Biochemist: The target is a SPOR domain-containing protein from a termite gut metagenome, possibly just one domain of it: MLGTRHTGDEVKILKISGYRVQLYAGNNSREAHNYVTTLASKVKELFPDTEVYTFFTPPRWICQAGDFSTIEEAEAMLHQLKSFLLLKDMFIVKEQINVRL

The starting nanobody, numbered sequentially along its chain, is: QVQLQESGGGLVQTGGSLRLSCKASGRTSSIKAMAWSRQAPGKQREFVASINLSDGTTYYSGSVKGRFTVSRDNAKETVYLQMNDLKPEDSAVYYCAALVIEDDGPPGDLKIYWGRGTQVTVSS

Co-folded model of the target and the binder:
């Protein structure tokens, strides 16, 4: 997982199956890496309570938002992000998500 | 470059209403969406509402849904936030944001421009 948490305490994280919104999948390039970093920053800037993940799954740089236990929550976030960010290729994915206890 | 100016904040009693305005200037044709966020003392800034300027689609946070309405003028240079049934927990500095997407090849640049904010204080 990419990204830094600034909680600085004994936060318990449970990893379960759930959903995220995939915002972008780029190629194996420096430009794609820079773009996912910028995208994650902009999403976090507007939605500070939403976790945003960037990672490399060869051959692609990936950006995903959220940790949703239900598909309905993921769909709500997808519509909100799609409307504001105007990114065309966003979709819901199944992932091992982080649930803060 | 885009500049945003909020106005309409002030002091209001619980249950009251205010209407905030955000006027955009500069390269306003490059703005694709506008949003309102707010920040109360000691809290993280939170999303309030947004509007897509091409189709008028709106979104609201759960805390304000049903009480707040975001809208725009015909020129798409001013967006409004109508705040009804105000509560003390709505007290915050309200910020306008504009999403600018540069269409210079995929993927485009994302930029968010922020206004200076306007204070809303809801008294008991």
């Amino acid at each position: 997982m990419l990204g830094t948490r600034h909680t600085g305490d004994e936060v318990k994280i449970l990893k379960i199956s759930g959903y995220r919104v995939q915002l972008y999948a780029g190629n194996n390039s420096r430009e794609a890496h820079n773009y996912v970093t910028t995208l994650a920053s902009k999403v976090k800037e507007l939605f500070p309570d939403t976790e945003v993940y960037t990672f490399f799954t060869p051959p692609r740089w990936i950006c995903q938002a959220g940790d949703f236990s239900t598909i309905e929550e993921a769909e709500a976030m997808l519509h909100q992000l799609k409307s504001f960010l105007l990114l065309k290729d966003m979709f819901i994915v199944k992932e091992q998500i982080n649930v803060r206890l | 470059q885009v500049q945003l100016q909020e106005s309409g904040g002030g002091l209001v009693q619980t249950g009251g209403s205010l209407r905030l305005s955000c006027k955009a200037s500069g390269r306003t044709s490059s703005i694709k969406a506008m949003a309102w966020s707010r920040q109360a003392p000691g809290k993280q800034r939170e999303f309030v509402a947004s509007i897509n300027l091409s189709d008028g689609t709106t979104y609201y946070s759960g805390s304000v849904k049903g009480r707040f309405t975001v809208s725009r003028d015909n020129a798409k240079e001013t967006v409004y936030l109508q705040m009804n049934d105000l509560k003390p927990e709505d007290s915050a500095v309200y910020y306008c944001a504009a999403l600018v997407i540069e269409d210079d090849g995929p993927p485009g640049d994302l930029k968010i421009y922020w206004g200076r904010g306007t204070q809303v204080t809801v008294s008991s």

How does it sit?

Structural biologist: It lies against a mostly helical surface. Its Ala33, Ala35 and Leu99 gather around target Phe84, with CDR2 beside target His79, Gln80 and Leu86. CDR3 and the framework reach the target's stretch from Tyr35 to Pro48. All structures here are computed, and every verdict on binding comes from a prediction about the interface, not a measurement.

Biochemist: In CDR3, Ile112 rests against target Lys42 and Glu45. What does Ile112 to Gln do?

Structural biologist: The candidate ranks far worse, with no reliable pose. Isoleucine probably covers the hydrocarbon stems of those charged residues better than a polar amide can.

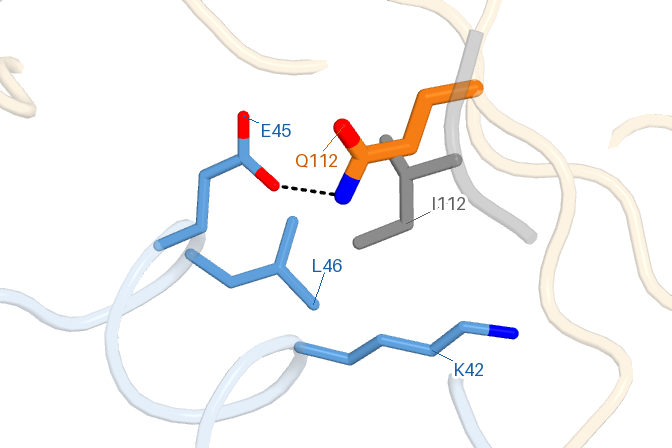
Ile112 to Gln near target Lys42, Glu45 and Leu46, with the old side chain gray, the new one orange and target residues blue. The close-ups each come from a single predicted structure, whose polar contacts are dashed; a bond that most other predictions lack is treated as absent in the text.

Biochemist: And Ser50 to Val, in CDR2? The serine only grazes target Phe84.

Structural biologist: Computed binding is about level, so serine stays. Valine packs against Phe84, but binder Ala35 loses that ring and other contacts slip, perhaps cancelling the gain.

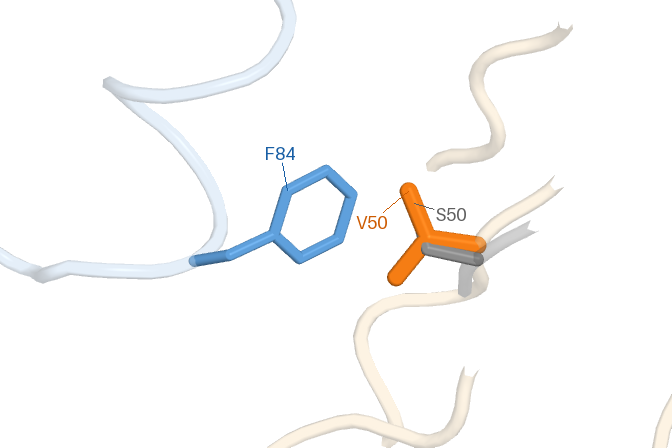
Ser50 to Val beside target Phe84.

Biochemist: Leu99 in CDR3 touches target Phe84 and Leu85. Suppose we take Leu99 to Asp.

Structural biologist: Computed binding goes down sharply, and the nanobody cannot be placed with confidence. Burying a carboxylate against two hydrophobic side chains is likely costly.

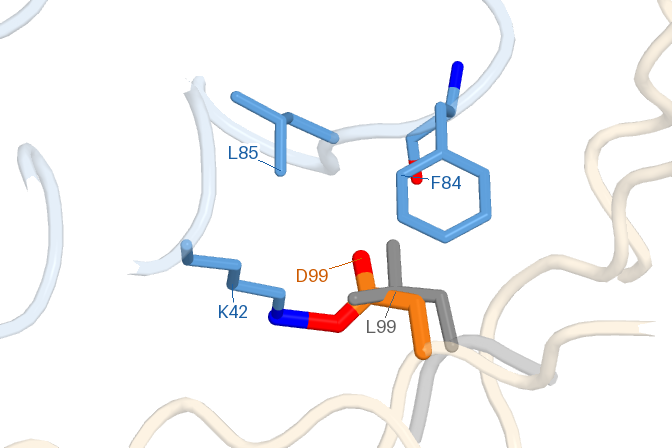
Leu99 to Asp with target Lys42, Phe84 and Leu85.

Biochemist: What about Tyr59 to Asn, where CDR2 meets target His79 and Gln80?

Structural biologist: That ranks better and becomes the reference. Asparagine keeps both contacts, while binder Ser50, Leu99 and Ile112 pick up target Phe84, Leu86 and Leu46, respectively. The benefit may come from how the whole interface settles.

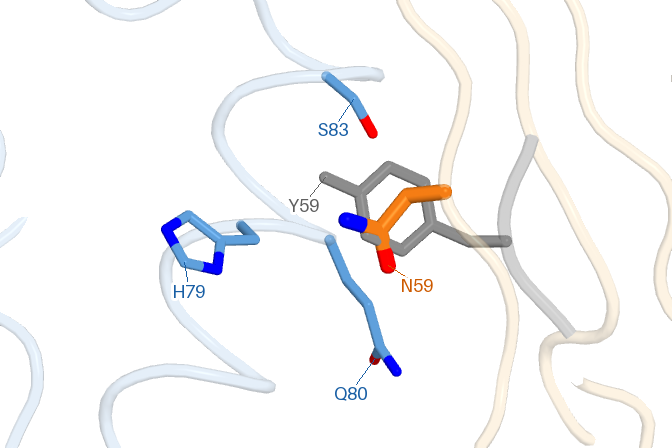
Tyr59 to Asn with target His79, Gln80 and Ser83.

Biochemist: Ala33 in CDR1 sits against target Phe84. How does Ala33 to Tyr fare?

Structural biologist: Far worse than the reference, and without a trustworthy pose. A large ring probably lacks room where a methyl group already reaches the target.

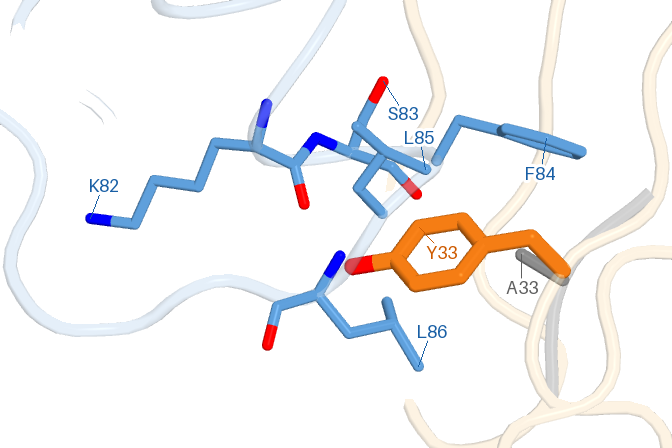
Ala33 to Tyr, laid onto the earlier pose, beside target residues Lys82 through Leu86.

Biochemist: And Ala33 to Val, at that same contact?

Structural biologist: Computed binding goes down. Valine still touches Phe84 and new contacts form elsewhere, but binder Leu99 loses target Leu85 and Leu86. Even a small branch may disturb the neighboring packing.

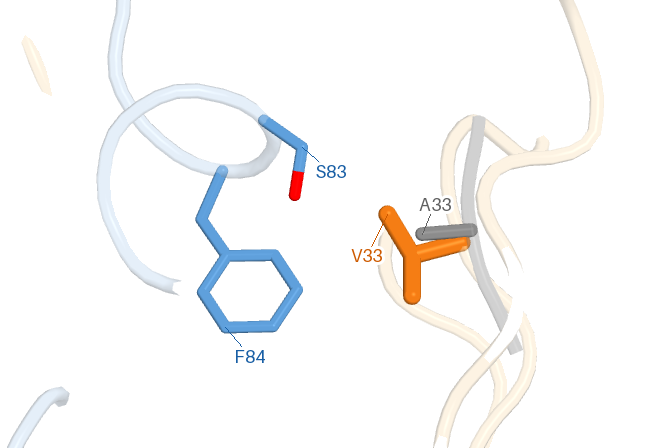
Ala33 to Val near target Ser83 and Phe84, with the old binder laid onto the new pose.

Biochemist: Asn52 in CDR2 lies against target Leu86. What happens with Asn52 to Ser?

Structural biologist: It ranks far worse. Serine loses Leu86 and only brushes target Ser83, and binder Ser50 loses its hydrogen bond to Ser83. Asparagine's reach may help seat this loop.

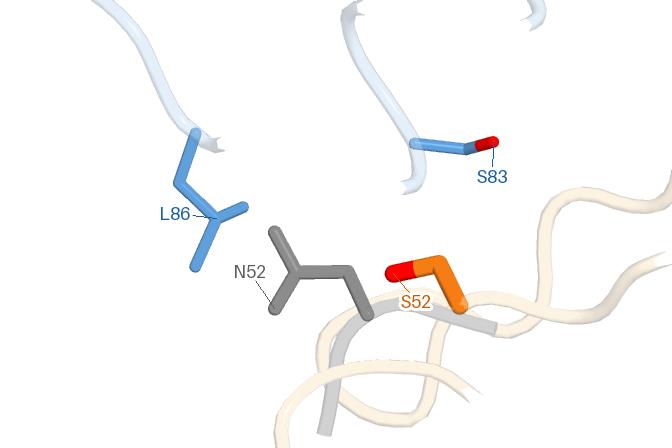
Asn52 to Ser with target Ser83 and Leu86.

Biochemist: In the reference, Ile112 contacts target Lys42, Glu45, Leu46 and Phe84. What about Ile112 to Val?

Structural biologist: There is a large drop in computed binding, and no dependable pose. Valine is hydrophobic too, just one carbon shorter, which suggests this site needs isoleucine's reach as well as its chemistry.

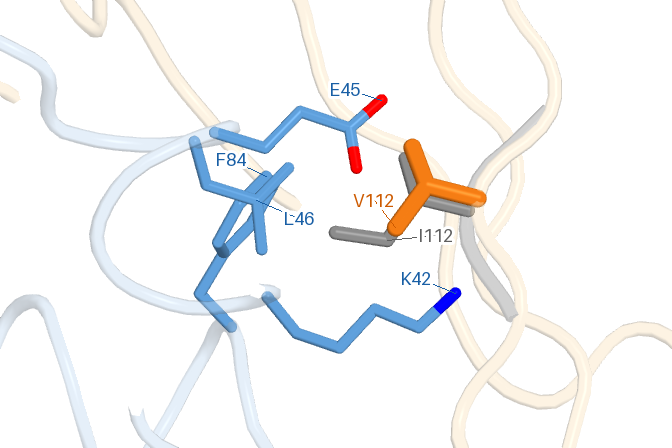
Ile112 to Val among target Lys42, Glu45, Leu46 and Phe84.

Biochemist: Take Ala33 to Glu together with Ala97 to Gly in CDR3. The first alanine contacts target Phe84, and the second just skims it.

Structural biologist: The pair ranks far worse, and its placement is uncertain. Glutamate could bring unwelcome bulk and charge, or glycine could loosen the base of CDR3. Their effects cannot be separated.

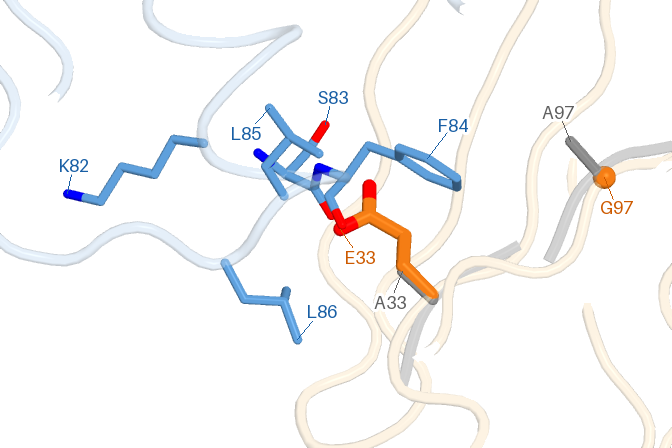
Ala33 to Glu and Ala97 to Gly, laid onto the earlier pose, with target residues Lys82 through Leu86.

Biochemist: Back at the contact with target Leu86, how does Asn52 to Tyr do?

Structural biologist: Computed binding goes down steeply, with no convincing pose. Since serine also fares badly, the site seems to suit something of asparagine's size and shape.

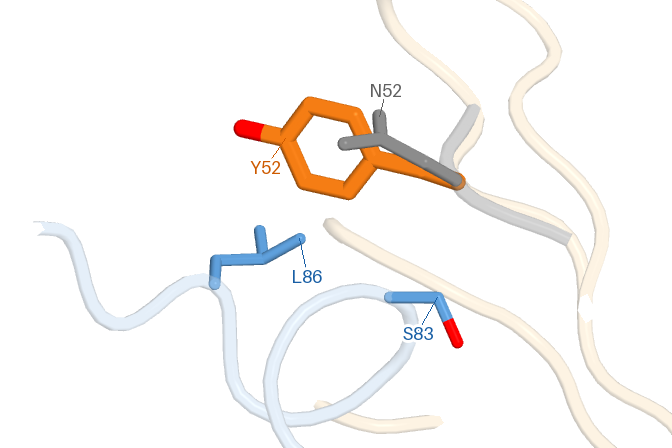
Asn52 to Tyr, laid onto the earlier pose, near target Ser83 and Leu86.

Biochemist: Consider Ala33 to Ser with Met34 to Ala, both in CDR1. Ala33 rests on target Phe84, which Met34 hardly reaches.

Structural biologist: This candidate ranks far better, and both changes enter the reference. Ser33 keeps the packing and adds a hydrogen bond to Phe84's backbone, while Ala34 remains marginal. A small hydroxyl plausibly suits that tight space, but shrinking residue 34 could also reshape the loop, so neither change alone gets the credit.

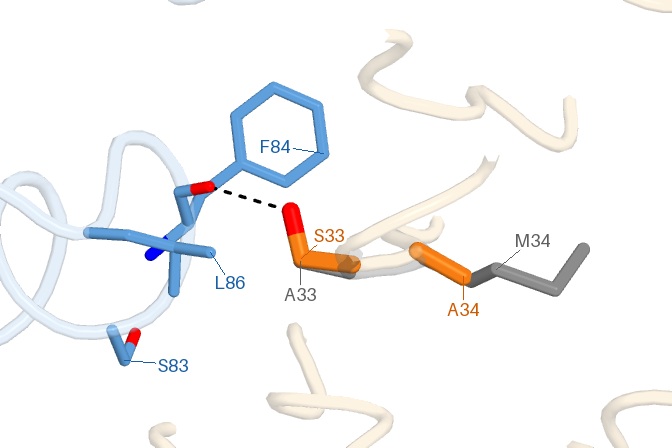
Ala33 to Ser and Met34 to Ala with target Ser83, Phe84 and Leu86.

Biochemist: Gly108 in CDR3 makes glancing contact with target Tyr35 and Thr38. And Gly108 to Gln?

Structural biologist: The ranking hardly moves, and the reference keeps glycine. Glutamine does lie against Tyr35, but this peripheral contact appears to add little.

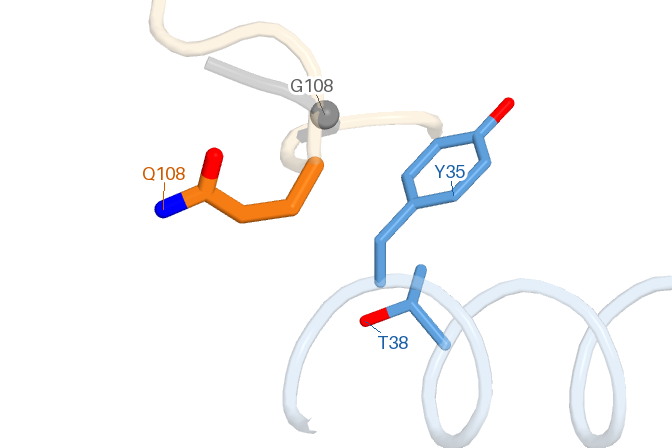
Gly108 to Gln beside target Tyr35 and Thr38.

Biochemist: Asn59 still touches target His79 and Gln80. What does Asn59 to Tyr, restoring the starting residue, do?

Structural biologist: Computed binding goes up, making this the reference. Tyrosine holds both contacts and adds target Ser83, while binder Phe47 gains target Phe84. The opposite swap helped earlier, so the preference seems to depend on the altered CDR1. The contacts don't fully explain the reversal.

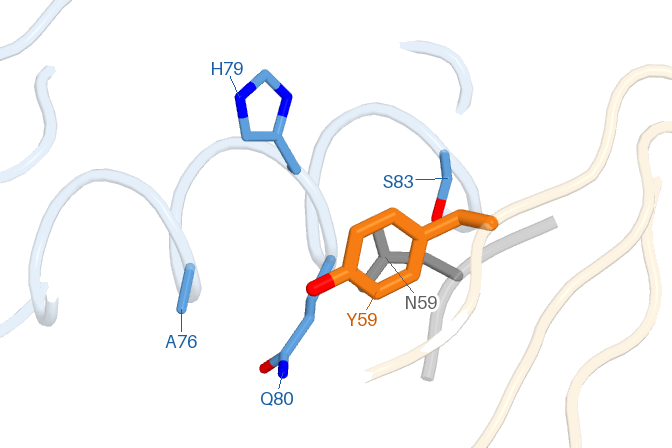
Asn59 to Tyr with target Ala76, His79, Gln80 and Ser83.

Biochemist: Ser33 hydrogen-bonds to the target's Phe84 backbone and touches Phe84 and Leu86. What of Ser33 to Trp?

Structural biologist: It ranks far worse. Tryptophan contacts target Ser83 and Phe84, but the hydrogen bond disappears and the pose shifts, bringing binder Glu46 near the likewise negative target Asp49. The bulky ring probably forces that move.

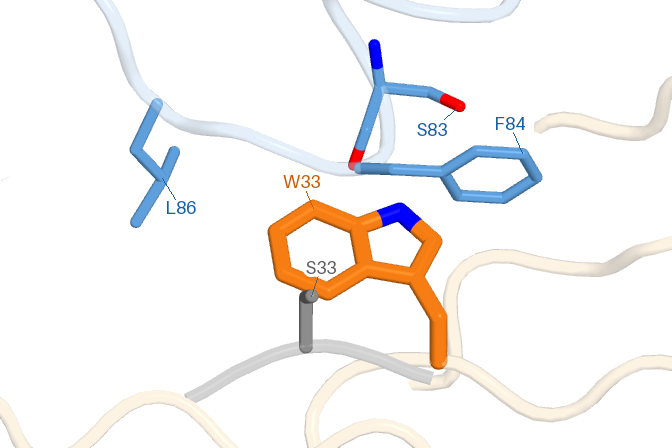
Ser33 to Trp with target Ser83, Phe84 and Leu86.

Biochemist: Leu99 now spans target Phe84, Leu85 and Leu86. How about Leu99 to Val?

Structural biologist: Down goes computed binding, by a wide margin. Valine keeps Phe84 and meets target Leu46, but loses Leu85 and Leu86. Binder Ser50 also loses its bond to target Ser83. Leucine's length apparently matters along with its hydrophobicity.

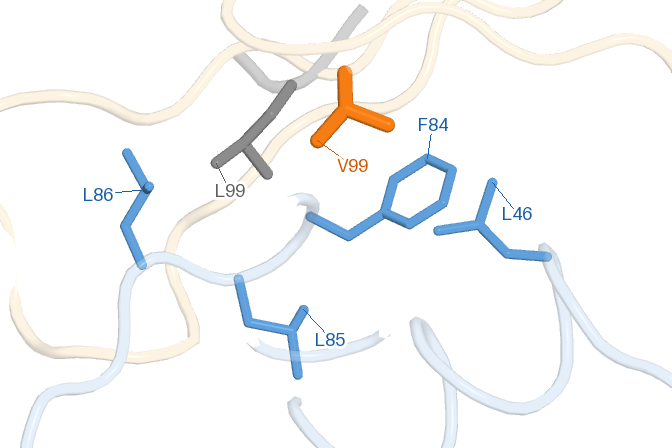
Leu99 to Val among target Leu46, Phe84, Leu85 and Leu86.

Biochemist: Leu110 in CDR3 lightly brushes target Tyr35, Thr38, Leu39 and Lys42. What happens with Leu110 to Ile?

Structural biologist: It ranks about the same and isn't kept. Isoleucine settles against Lys42, but this loosely engaged position seems to accept either shape.

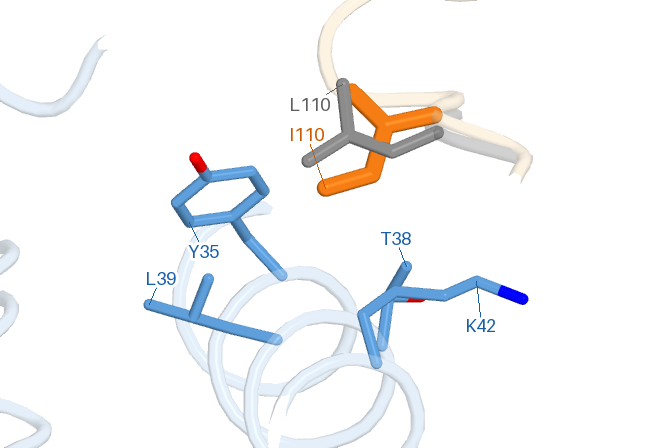
Leu110 to Ile with target Tyr35, Thr38, Leu39 and Lys42.

Biochemist: What about Ser33 to Arg with Tyr59 to Ala? The serine bonds to the target's Phe84 backbone and touches Leu86, while the tyrosine covers target His79, Gln80 and Ser83.

Structural biologist: Together they rank far worse. Arginine still touches Phe84 and Leu86, but bonds to Ser83's backbone instead. Alanine retains only His79, and binder Asn52 loses Leu86. Crowding at 33, lost coverage at 59, or both could be responsible.

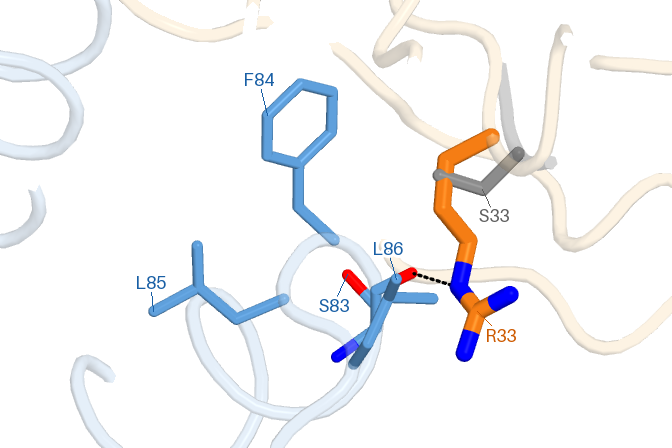
Ser33 to Arg with target Ser83, Phe84, Leu85 and Leu86.

Biochemist: Ser50 hydrogen-bonds to target Ser83. How does Ser50 to Asn compare?

Structural biologist: Computed binding goes down a long way. Asparagine keeps the bond and adds contact with target Phe84, yet binder Phe47 loses that ring and Ser33 loses target Leu86. Valine was tolerated in an earlier design, so the amide's longer reach may be what unsettles its neighbors.

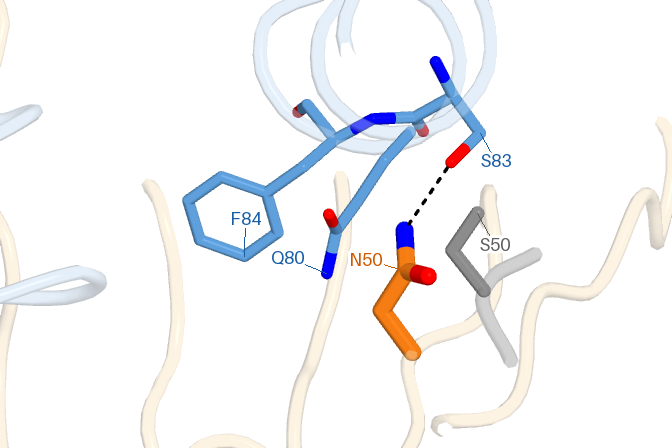
Ser50 to Asn with target Gln80, Ser83 and Phe84.

Biochemist: Which design comes out best overall?

Structural biologist: The one carrying Ala33 to Ser and Met34 to Ala, with Tyr59 restored. It ranks far better than the start, and its predicted interface is confident.

Its sequence is: QVQLQESGGGLVQTGGSLRLSCKASGRTSSIKSAAWSRQAPGKQREFVASINLSDGTTYYSGSVKGRFTVSRDNAKETVYLQMNDLKPEDSAVYYCAALVIEDDGPPGDLKIYWGRGTQVTVSS

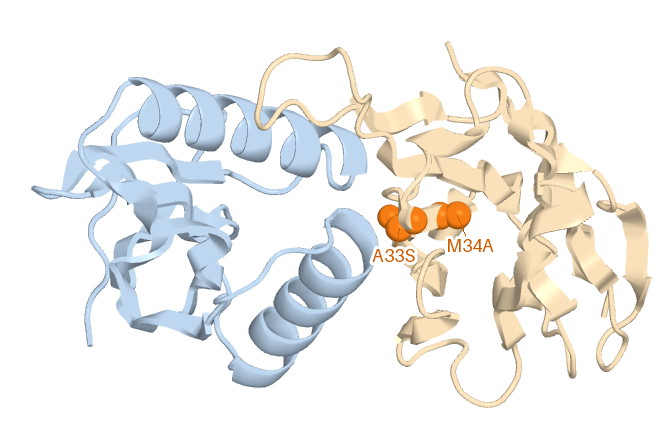
The final complex, target pale blue and binder pale orange, with side chains that differ from the start as orange spheres.

Biochemist: So what does this target want from a binder?

Structural biologist: The predictions favor a close fit around target Phe84. On the binder, that means full-length hydrophobic side chains at Leu99 and Ile112, which also reach target Leu85 and Leu46, respectively. Small Ala35 and Ala97 and aromatic Phe47 complete the enclosure. Position 33 does best as serine, bonding to the target backbone, in combination with Ala34.

In CDR2, they favor compact Ser50 bonding to target Ser83, and Asn52 against target Leu86. With that CDR1, tyrosine at 59 suits target His79 and Gln80. The changes at binder positions 108 and 110 make little difference.

Avoid bulk at 33, shorter or polar replacements at 99 and 112, serine or tyrosine at 52, and asparagine at 50. In these predictions, a new contact is worth little if it unseats the neighbors around Phe84.